# Substitutions in a nanobody against a Streptomyces BON domain-containing protein

Target, a Streptomyces BON domain-containing protein (possibly one domain of it): MPAPNSAPRIVSRADLLKVFLRTDEELATEIRRTVVERLFPLSHEAVKVTVTEGIATLTGQVRDSHLLGMAERLTHSVEGIVQVHCQLETPTSP

Starting nanobody: EVQLVESGGGLVQAGGSLRLSCVASGIIDDSKIMAWYRQPPGNERDWVATIWGSTLFYADSVKGRFTVSRDNAKNTLYLQMNSLEPEDTATYYCWDIFNSIWGQGTLVTVSS

Here is the predicted structure of the unmutated complex.
């Protein structure tokens, strides 16, 4: 029994699933804030994050390169990410 | 929420040792990722060491001389610094990845 005037609801299963899905840009923003800025506090502005259909790609140069594997694992832990391509580079020493 | 307080710095002669502590004022979950950074006078802040669970990472300049460790029961991160050199002179900071917060730092001065 629908009761549209007293308890509005999402009317289909597809609509309910959309409520739990985040956009690629929302996921990319979360990765920048919760992974990149935290793991690479000295280099985070040089890192680019893109997300496409749950696949995250990280590119750029980082000074804290010891954490590349950690960045990949933490990025993969973001809900909605299904694959991570960590393409971060270390700058060549002077 | 965690606040970080570094301590243990001071004046030491080259070849000496110091142990730095970073005490968290809140609850720290086990297996958290934490790090030590340092800023020499007049220079940029640089990475020193990171602890991730039982895995330890060190900058090349400190390998074999510095040891990072953690005591979760005391909410404390340690940096044991041995064979100190004048180039180790810096303000040392701890970094907690989950809180994105720097401590205030503790000054280590290594004299010749």
């Amino acid at each position: 029994m629908p009761a549209p005037n007293s308890a509005p609801r999402i009317v289909s299963r597809a609509d309910l699933l959309k409520v739990f899905l985040r956009t690629d840009e929302e996921l990319a923003t979360e990765i920048r804030r919760t992974v990149v800025e935290r793991l690479f506090p000295l280099s985070h502005e040089a890192v680019k994050v893109t997300v496409t259909e749950g696949i995250a790609t990280l590119t750029g140069q980082v000074r804290d390169s010891h954490l590349l594997g950690m960045a990949e694992r933490l990025t993969h832990s973001v809900e909605g990410i299904v694959q991570v391509h960590c393409q971060l580079e270390t700058p060549t020493s002077p | 929420e965690v606040q970080l307080v570094e301590s243990g710095g001071g004046l030491v002669q080259a070849g000496g040792s110091l142990r730095l502590s970073c005490v968290a004022s809140g609850i720290i979950d086990d297996s958290k990722i934490m790090a030590w950074y340092r800023q020499p006078p007049g220079n940029e802040r640089d990475w020193v060491a990171t602890i991730w669970g039982s895995t330890l990472f060190y900058a090349d300049s400190v390998k074999g001389r510095f040891t990072v460790s953690r005591d979760n029961a005391k909410n404390t991160l340690y940096l044991q610094m041995n064979s100190l050199e004048p180039e180790d002179t810096a303000t040392y900071y701890c970094w907690d990845i989950f809180n994105s917060i720097w401590g205030q730092g503790t000054l280590v001065t290594v004299s010749s």

The target's site combines hydrophobic residues (Leu39, Pro41, Leu42, Met70) with His66 and several arginines. The nanobody's framework covers target Pro41 and Leu42 and forms salt bridges with target Arg63. CDR1 touches target Met70, CDR2 meets target His66, Met70 and Arg73, and CDR3 lies against target Arg38.

Numbering is sequential along each chain, without an antibody scheme, and residues belong to the nanobody unless marked as the target's. All structures and outcomes here are computed, not measured.

## Design 1: Thr55Glu/Tyr58Phe

What follows from adding a negative charge and removing a ring hydroxyl in CDR2?

Prediction: Expected affinity is about unchanged, and the starting design stays. Glu55 forms a salt bridge with target Arg73 where threonine had no steady contact, and Phe58 now grazes target His66. Trp47 and Thr50 lose their hydrogen bonds to that histidine, which may offset the gains.

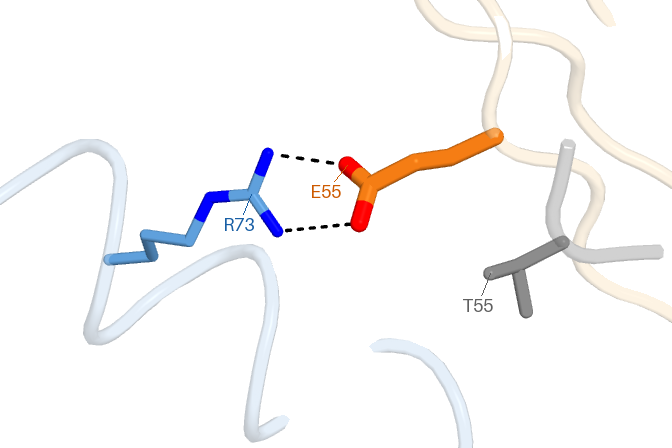
Thr55Glu beside target Arg73, with the old side chain gray, the new one orange and the target's residues blue. Dashes in these pictures mark polar contacts in a single prediction; a bond that most other predictions lack is treated as absent in the text.

## Design 2: Phe57Gln

How does a polar amide compare with this CDR2 ring?

Prediction: Phe57Gln is predicted to weaken binding. Phe57 rests against target His66, and without the ring no reliable pose emerges, suggesting that it helps seat the starting design.

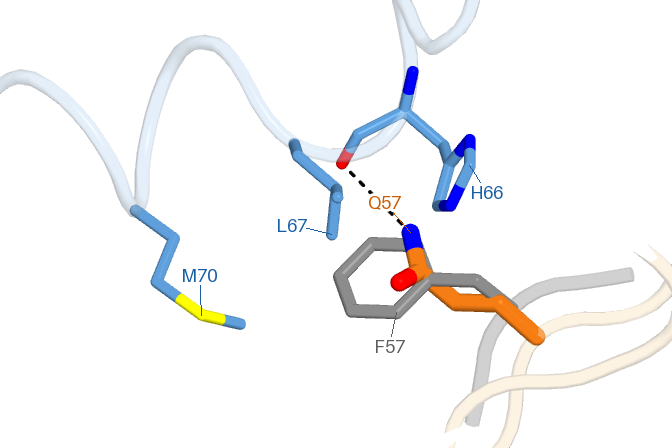
Phe57Gln near target His66, Leu67 and Met70.

## Design 3: Thr50Tyr/Ile97Val

What if position 50 grows while position 97, in CDR3, shrinks?

Prediction: The pair ranks lower. Thr50 hydrogen-bonds to target His66, and Ile97 leans on target Arg38 and Leu39. Tyrosine may crowd the interface, but the new pose is uncertain and either substitution could be responsible.

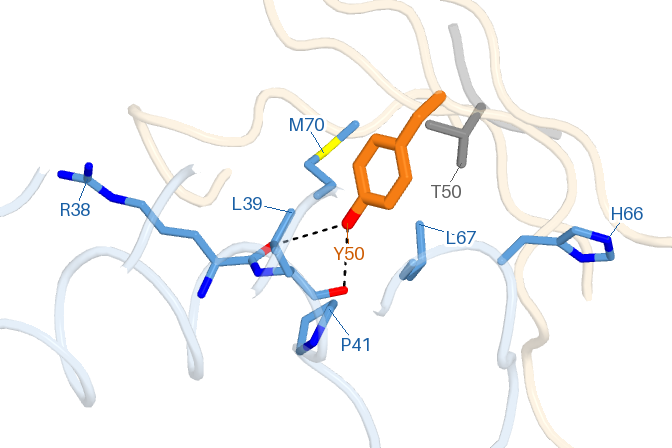
Thr50Tyr amid target Leu39, His66, Leu67 and Met70.

## Design 4: Thr50Leu/Phe98Gln

How does the nanobody respond to a more hydrophobic position 50 and a polar position 98?

Prediction: It is expected to be a much weaker binder. Leucine cannot make threonine's hydrogen bond to target His66, while Phe98 only brushed target Arg38. No dependable pose shows what the replacements do.

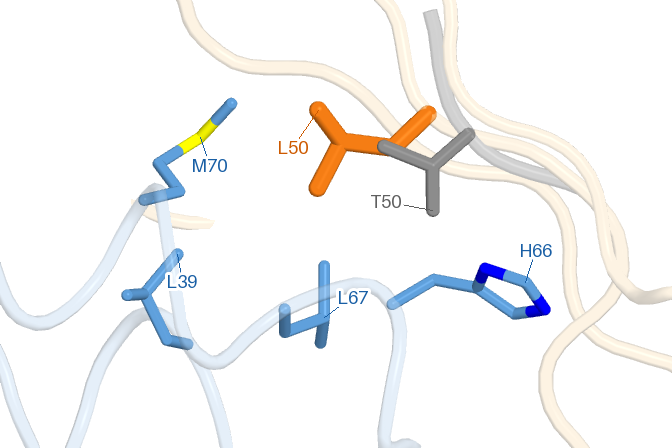
Thr50Leu near target Leu39, His66, Leu67 and Met70.

## Design 5: Ser100Glu

What does an acidic side chain do at this CDR3 position?

Prediction: Modelled affinity decreases. Ser100 hydrogen-bonds to target Arg38, which might seem a natural partner for glutamate. However, target Glu37 is adjacent and could repel it, an inference that the uncertain pose cannot confirm.

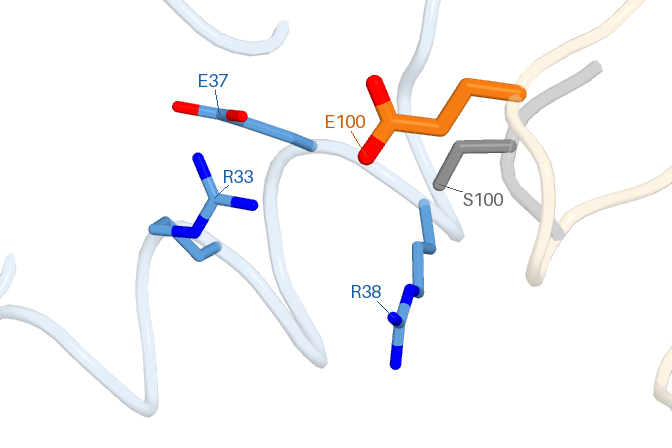
Ser100Glu beside target Arg33, Glu37 and Arg38.

## Design 6: Phe57Tyr/Ser100Leu

What happens when position 57 gains a hydroxyl and position 100 loses one?

Prediction: The result is a poorer predicted binder. Leucine gives up serine's hydrogen bond to target Arg38, and tyrosine alters the ring against target His66. The variant cannot be placed reliably, and the two effects remain entangled.

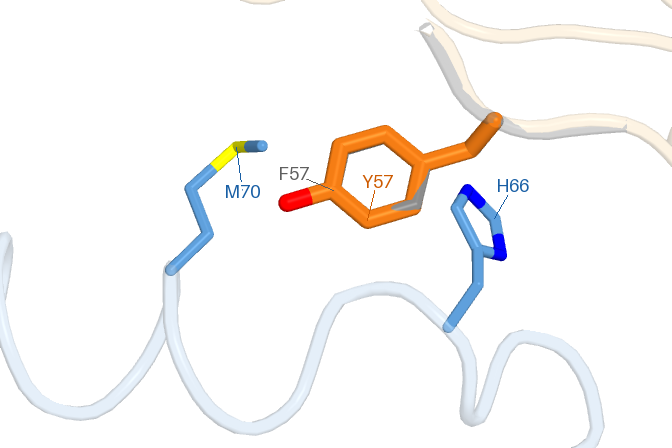
Phe57Tyr, laid onto the earlier design's pose, near target His66 and Met70.

## Design 7: Thr50Val

Valine has nearly threonine's shape, so how do the two compare?

Prediction: Computed affinity decreases sharply. A methyl replaces the hydroxyl that bonded to target His66, and the pose becomes uncertain. Polarity seems to matter here, though that bond alone is an incomplete explanation, since design 1 loses it at no net cost.

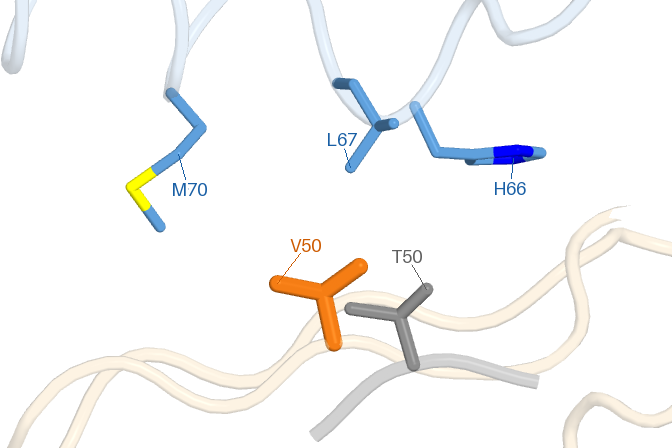
Thr50Val beside target His66, Leu67 and Met70.

## Design 8: Thr50Leu

What does leucine do here when Phe98 is left alone?

Prediction: Thr50Leu ranks far lower. The hydroxyl facing target His66 is again gone, and no clear pose results. This substitution is enough to produce a large drop like design 4's, leaving the effect of Phe98Gln unknown.

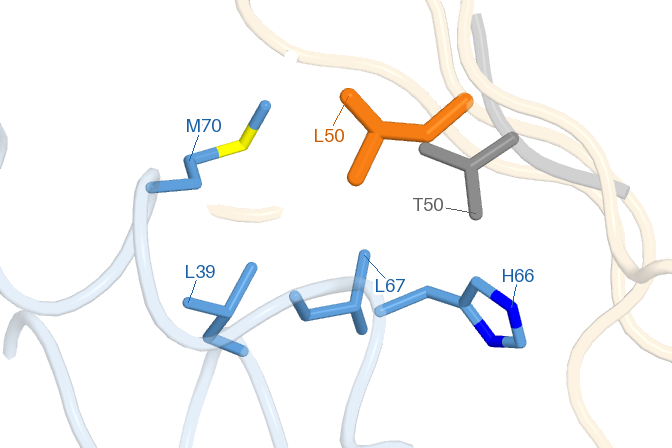
Thr50Leu among target Leu39, His66, Leu67 and Met70.

## Design 9: Trp95His/Ile97Glu

How does CDR3 fare with two hydrophobic side chains made polar?

Prediction: This is predicted to weaken binding greatly. Trp95 covers target Pro41 and hydrogen-bonds to the backbone of target Arg38, while Ile97 touches target Arg38 and Leu39. The new pose is unresolved, but a smaller ring and a charge beside a leucine plausibly suit this patch poorly.

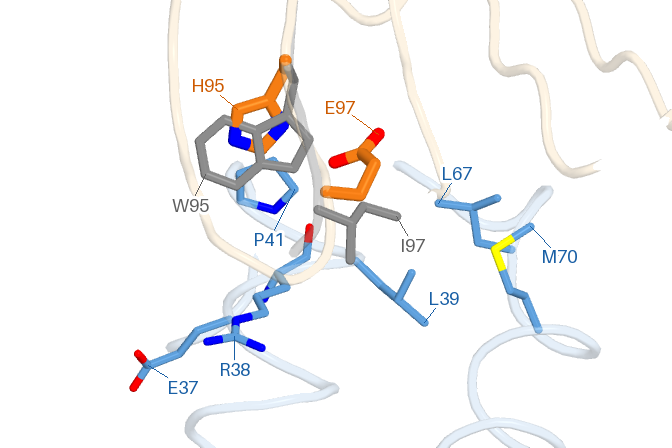
Trp95His/Ile97Glu, laid onto the earlier design's pose, near target Arg38, Leu39 and Pro41.

## Design 10: Ile97Gly/Ser100Lys

What comes of removing one CDR3 side chain and making another positive?

Prediction: The variant is expected to be a much stronger binder and becomes the best design so far. Where serine bonded to target Arg38, Lys100 forms a salt bridge with target Glu37 and a hydrogen bond to the backbone of target Arg33. Gly97 surrenders most of isoleucine's packing.

Elsewhere, Ile33, Trp47 and Trp52 gain contacts with target Leu39, Leu67 and Leu74, respectively, while Trp47 and Thr50 lose their hydrogen bonds to target His66. The nanobody appears to settle differently, and the credit belongs to the pair.

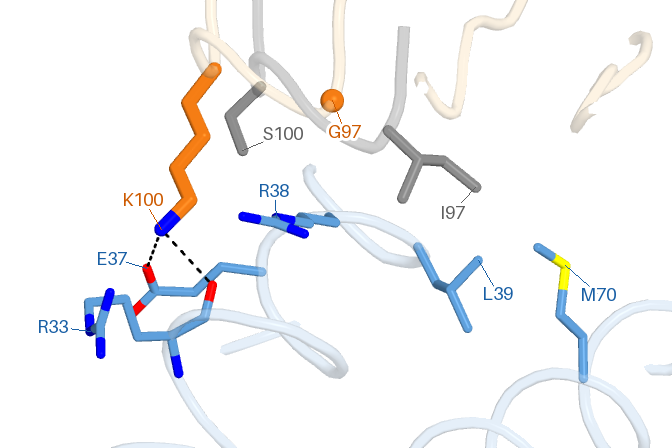
Ile97Gly/Ser100Lys beside target Arg33, Glu37, Arg38 and Leu39.

## Design 11: Ile33Leu/Gly97Lys

Starting from design 10, what if position 33 branches differently and position 97 becomes long and positive?

Prediction: Expected affinity decreases steeply. Ile33 sat against target Leu39 and Met70, and Gly97 skimmed target Arg38. Lysine might repel that arginine, or leucine might fit poorly, but no trustworthy pose distinguishes these possibilities.

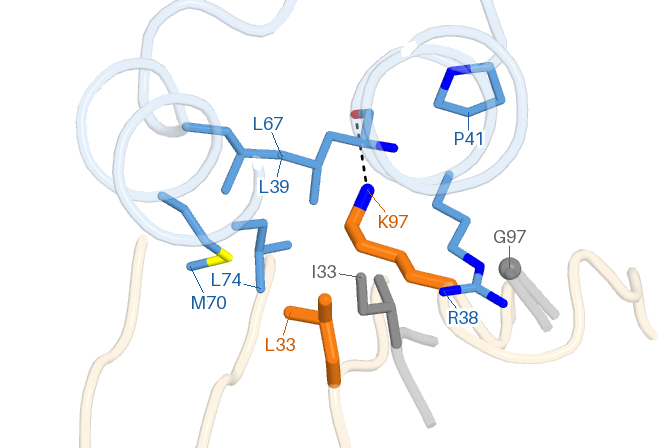
Ile33Leu/Gly97Lys near target Arg38, Leu39 and Met70.

## Design 12: Gly97Leu

How does a hydrophobic side chain compare with glycine here?

Prediction: Gly97Leu gives a poorer predicted binder. Unlike glycine, Leu97 lies against target Arg38 and Leu39, and its backbone hydrogen-bonds to the arginine. Yet Ile33 loses target Leu39, and Thr50 and Phe57 lose target Leu67. Bulk here seems to displace packing elsewhere.

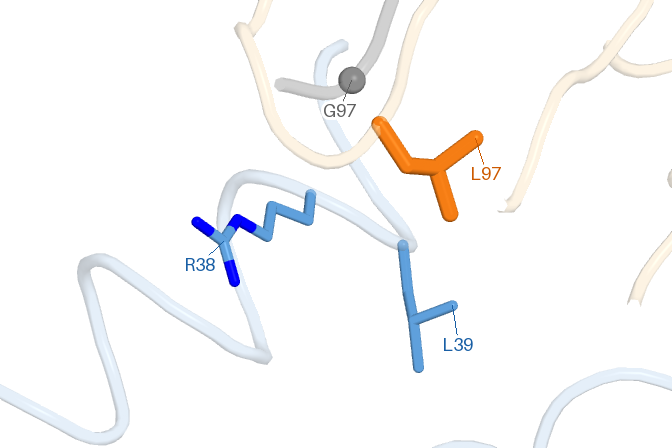
Gly97Leu beside target Arg38 and Leu39.

## Design 13: Phe57Gln

What does glutamine do now that Gly97 and Lys100 are present?

Prediction: Phe57Gln is predicted to strengthen binding and is carried forward. Gln57 keeps the ring's contacts with target Leu67 and Met70 and adds target His66. Ile33 trades target Met70 for target Arg38 and Leu74. The same substitution ranks lower in design 2, so its effect depends on the background, perhaps through how CDR2 is seated.

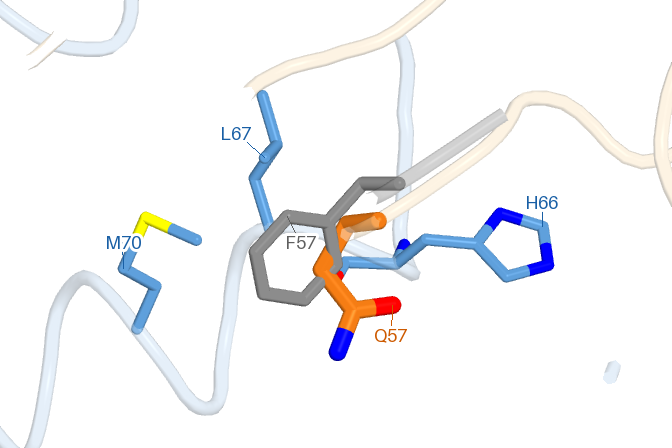
Phe57Gln with target His66, Leu67 and Met70.

## Design 14: Gly97Phe

How does design 13 respond to an aromatic ring at position 97?

Prediction: The variant ranks far lower. Phe97 presses against target Arg38 and Leu39, where glycine made little contact, while Ile33 loses both of them and target Leu74. As with leucine, position 97 appears to compete with Ile33 for the same surface.

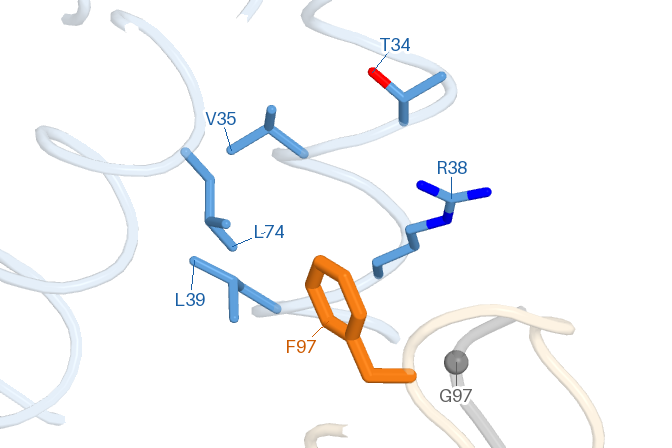
Gly97Phe near target Thr34, Val35, Arg38, Leu39 and Leu74.

## Design 15: Trp52Met/Gln57Phe

What if CDR2 loses one aromatic side chain and regains another?

Prediction: Modelled affinity holds roughly steady, and design 13 remains the best design so far. Met52 keeps tryptophan's contacts with target Met70 and Leu74 but misses target Arg73, while position 57 loses target His66. Methionine seems an adequate hydrophobic stand-in, at least alongside Phe57.

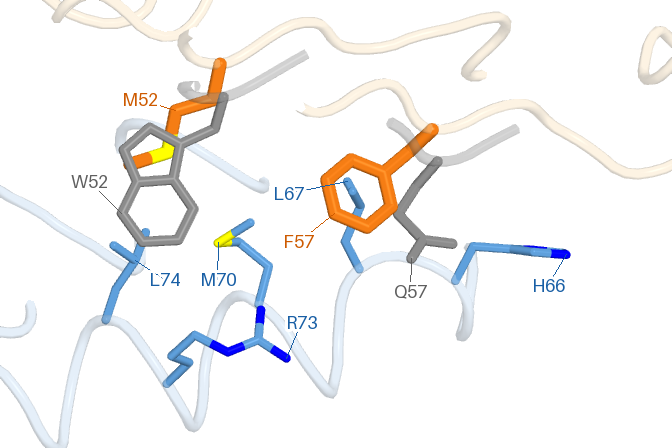
Trp52Met/Gln57Phe beside target His66, Leu67, Met70, Arg73 and Leu74.

## Design 16: Ile33Thr/Lys100Arg

What follows from a smaller, polar position 33 and a different positive group at 100?

Prediction: This is a far poorer predicted binder. Thr33 retains target Leu39 but loses target Arg38 and Leu74. Arg100 keeps the salt bridge with target Glu37 but lacks lysine's bond to the backbone of target Arg33. Either loss could matter.

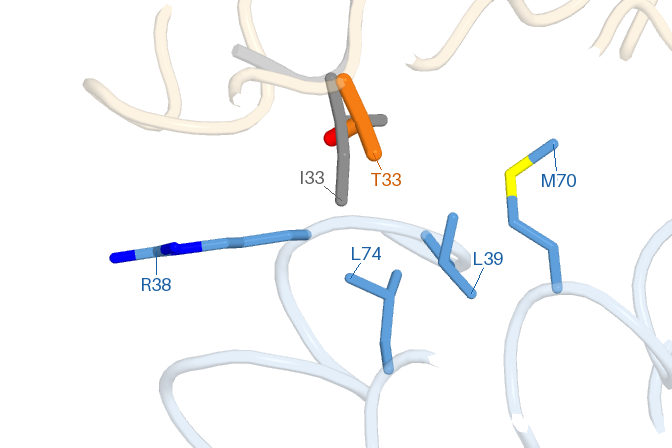
Ile33Thr among target Arg38, Leu39, Met70 and Leu74.

## Design 17: Thr55Glu/Leu56Ala

How does glutamate at 55 fare with a shortened neighbor?

Prediction: Computed affinity increases, and both substitutions are kept. Glu55 replaces threonine's hydrogen bond to target Arg73 with a salt bridge and still touches target Met70. Position 56 has no lasting target contact before or after, so charge pairing is a plausible cause, although it is not isolated.

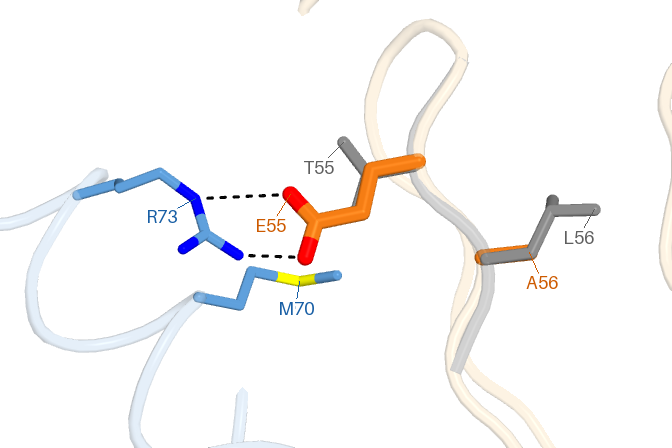
Thr55Glu/Leu56Ala near target Met70 and Arg73.

## Thr55Glu/Leu56Ala/Phe57Gln/Ile97Gly/Ser100Lys

Design 17 is the best overall and is expected to be a much stronger binder than the start.

Its sequence: EVQLVESGGGLVQAGGSLRLSCVASGIIDDSKIMAWYRQPPGNERDWVATIWGSEAQYADSVKGRFTVSRDNAKNTLYLQMNSLEPEDTATYYCWDGFNKIWGQGTLVTVSS

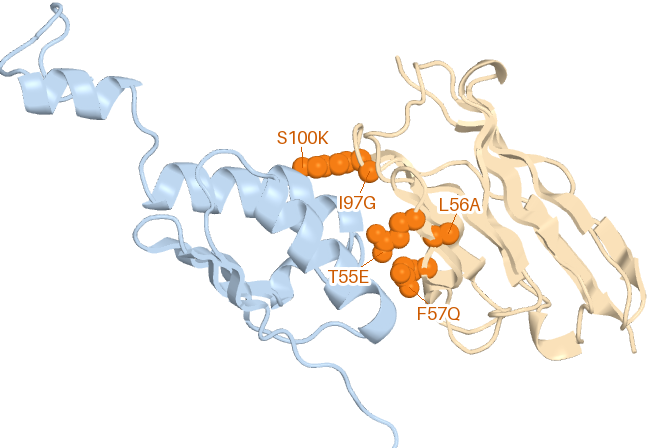
The whole final complex, with the target pale blue, the nanobody pale orange and the side chains that differ from the start as orange spheres.

## What this target wants from a binder

The predictions favor hydrophobic packing supported by complementary charges. Ile33, Trp47 and Trp52 cover target Leu39, Leu67, Met70 and Leu74, while Tyr37, Trp95 and Trp102 gather around target Pro41. Acidic Glu44 and Asp46 pair with target Arg63, and Glu55 with target Arg73. Lysine at 100 reaches both target Glu37 and the nearby backbone.

They also favor small, polar threonine at 50, glycine at 97 and, once Gly97 and Lys100 are present, glutamine at 57. They disfavor valine or leucine at 50, glutamate at 100, and bulk at 97, where added local contacts come with lost packing elsewhere. Ile33 and Trp95 look worth keeping, though each is replaced only alongside another substitution.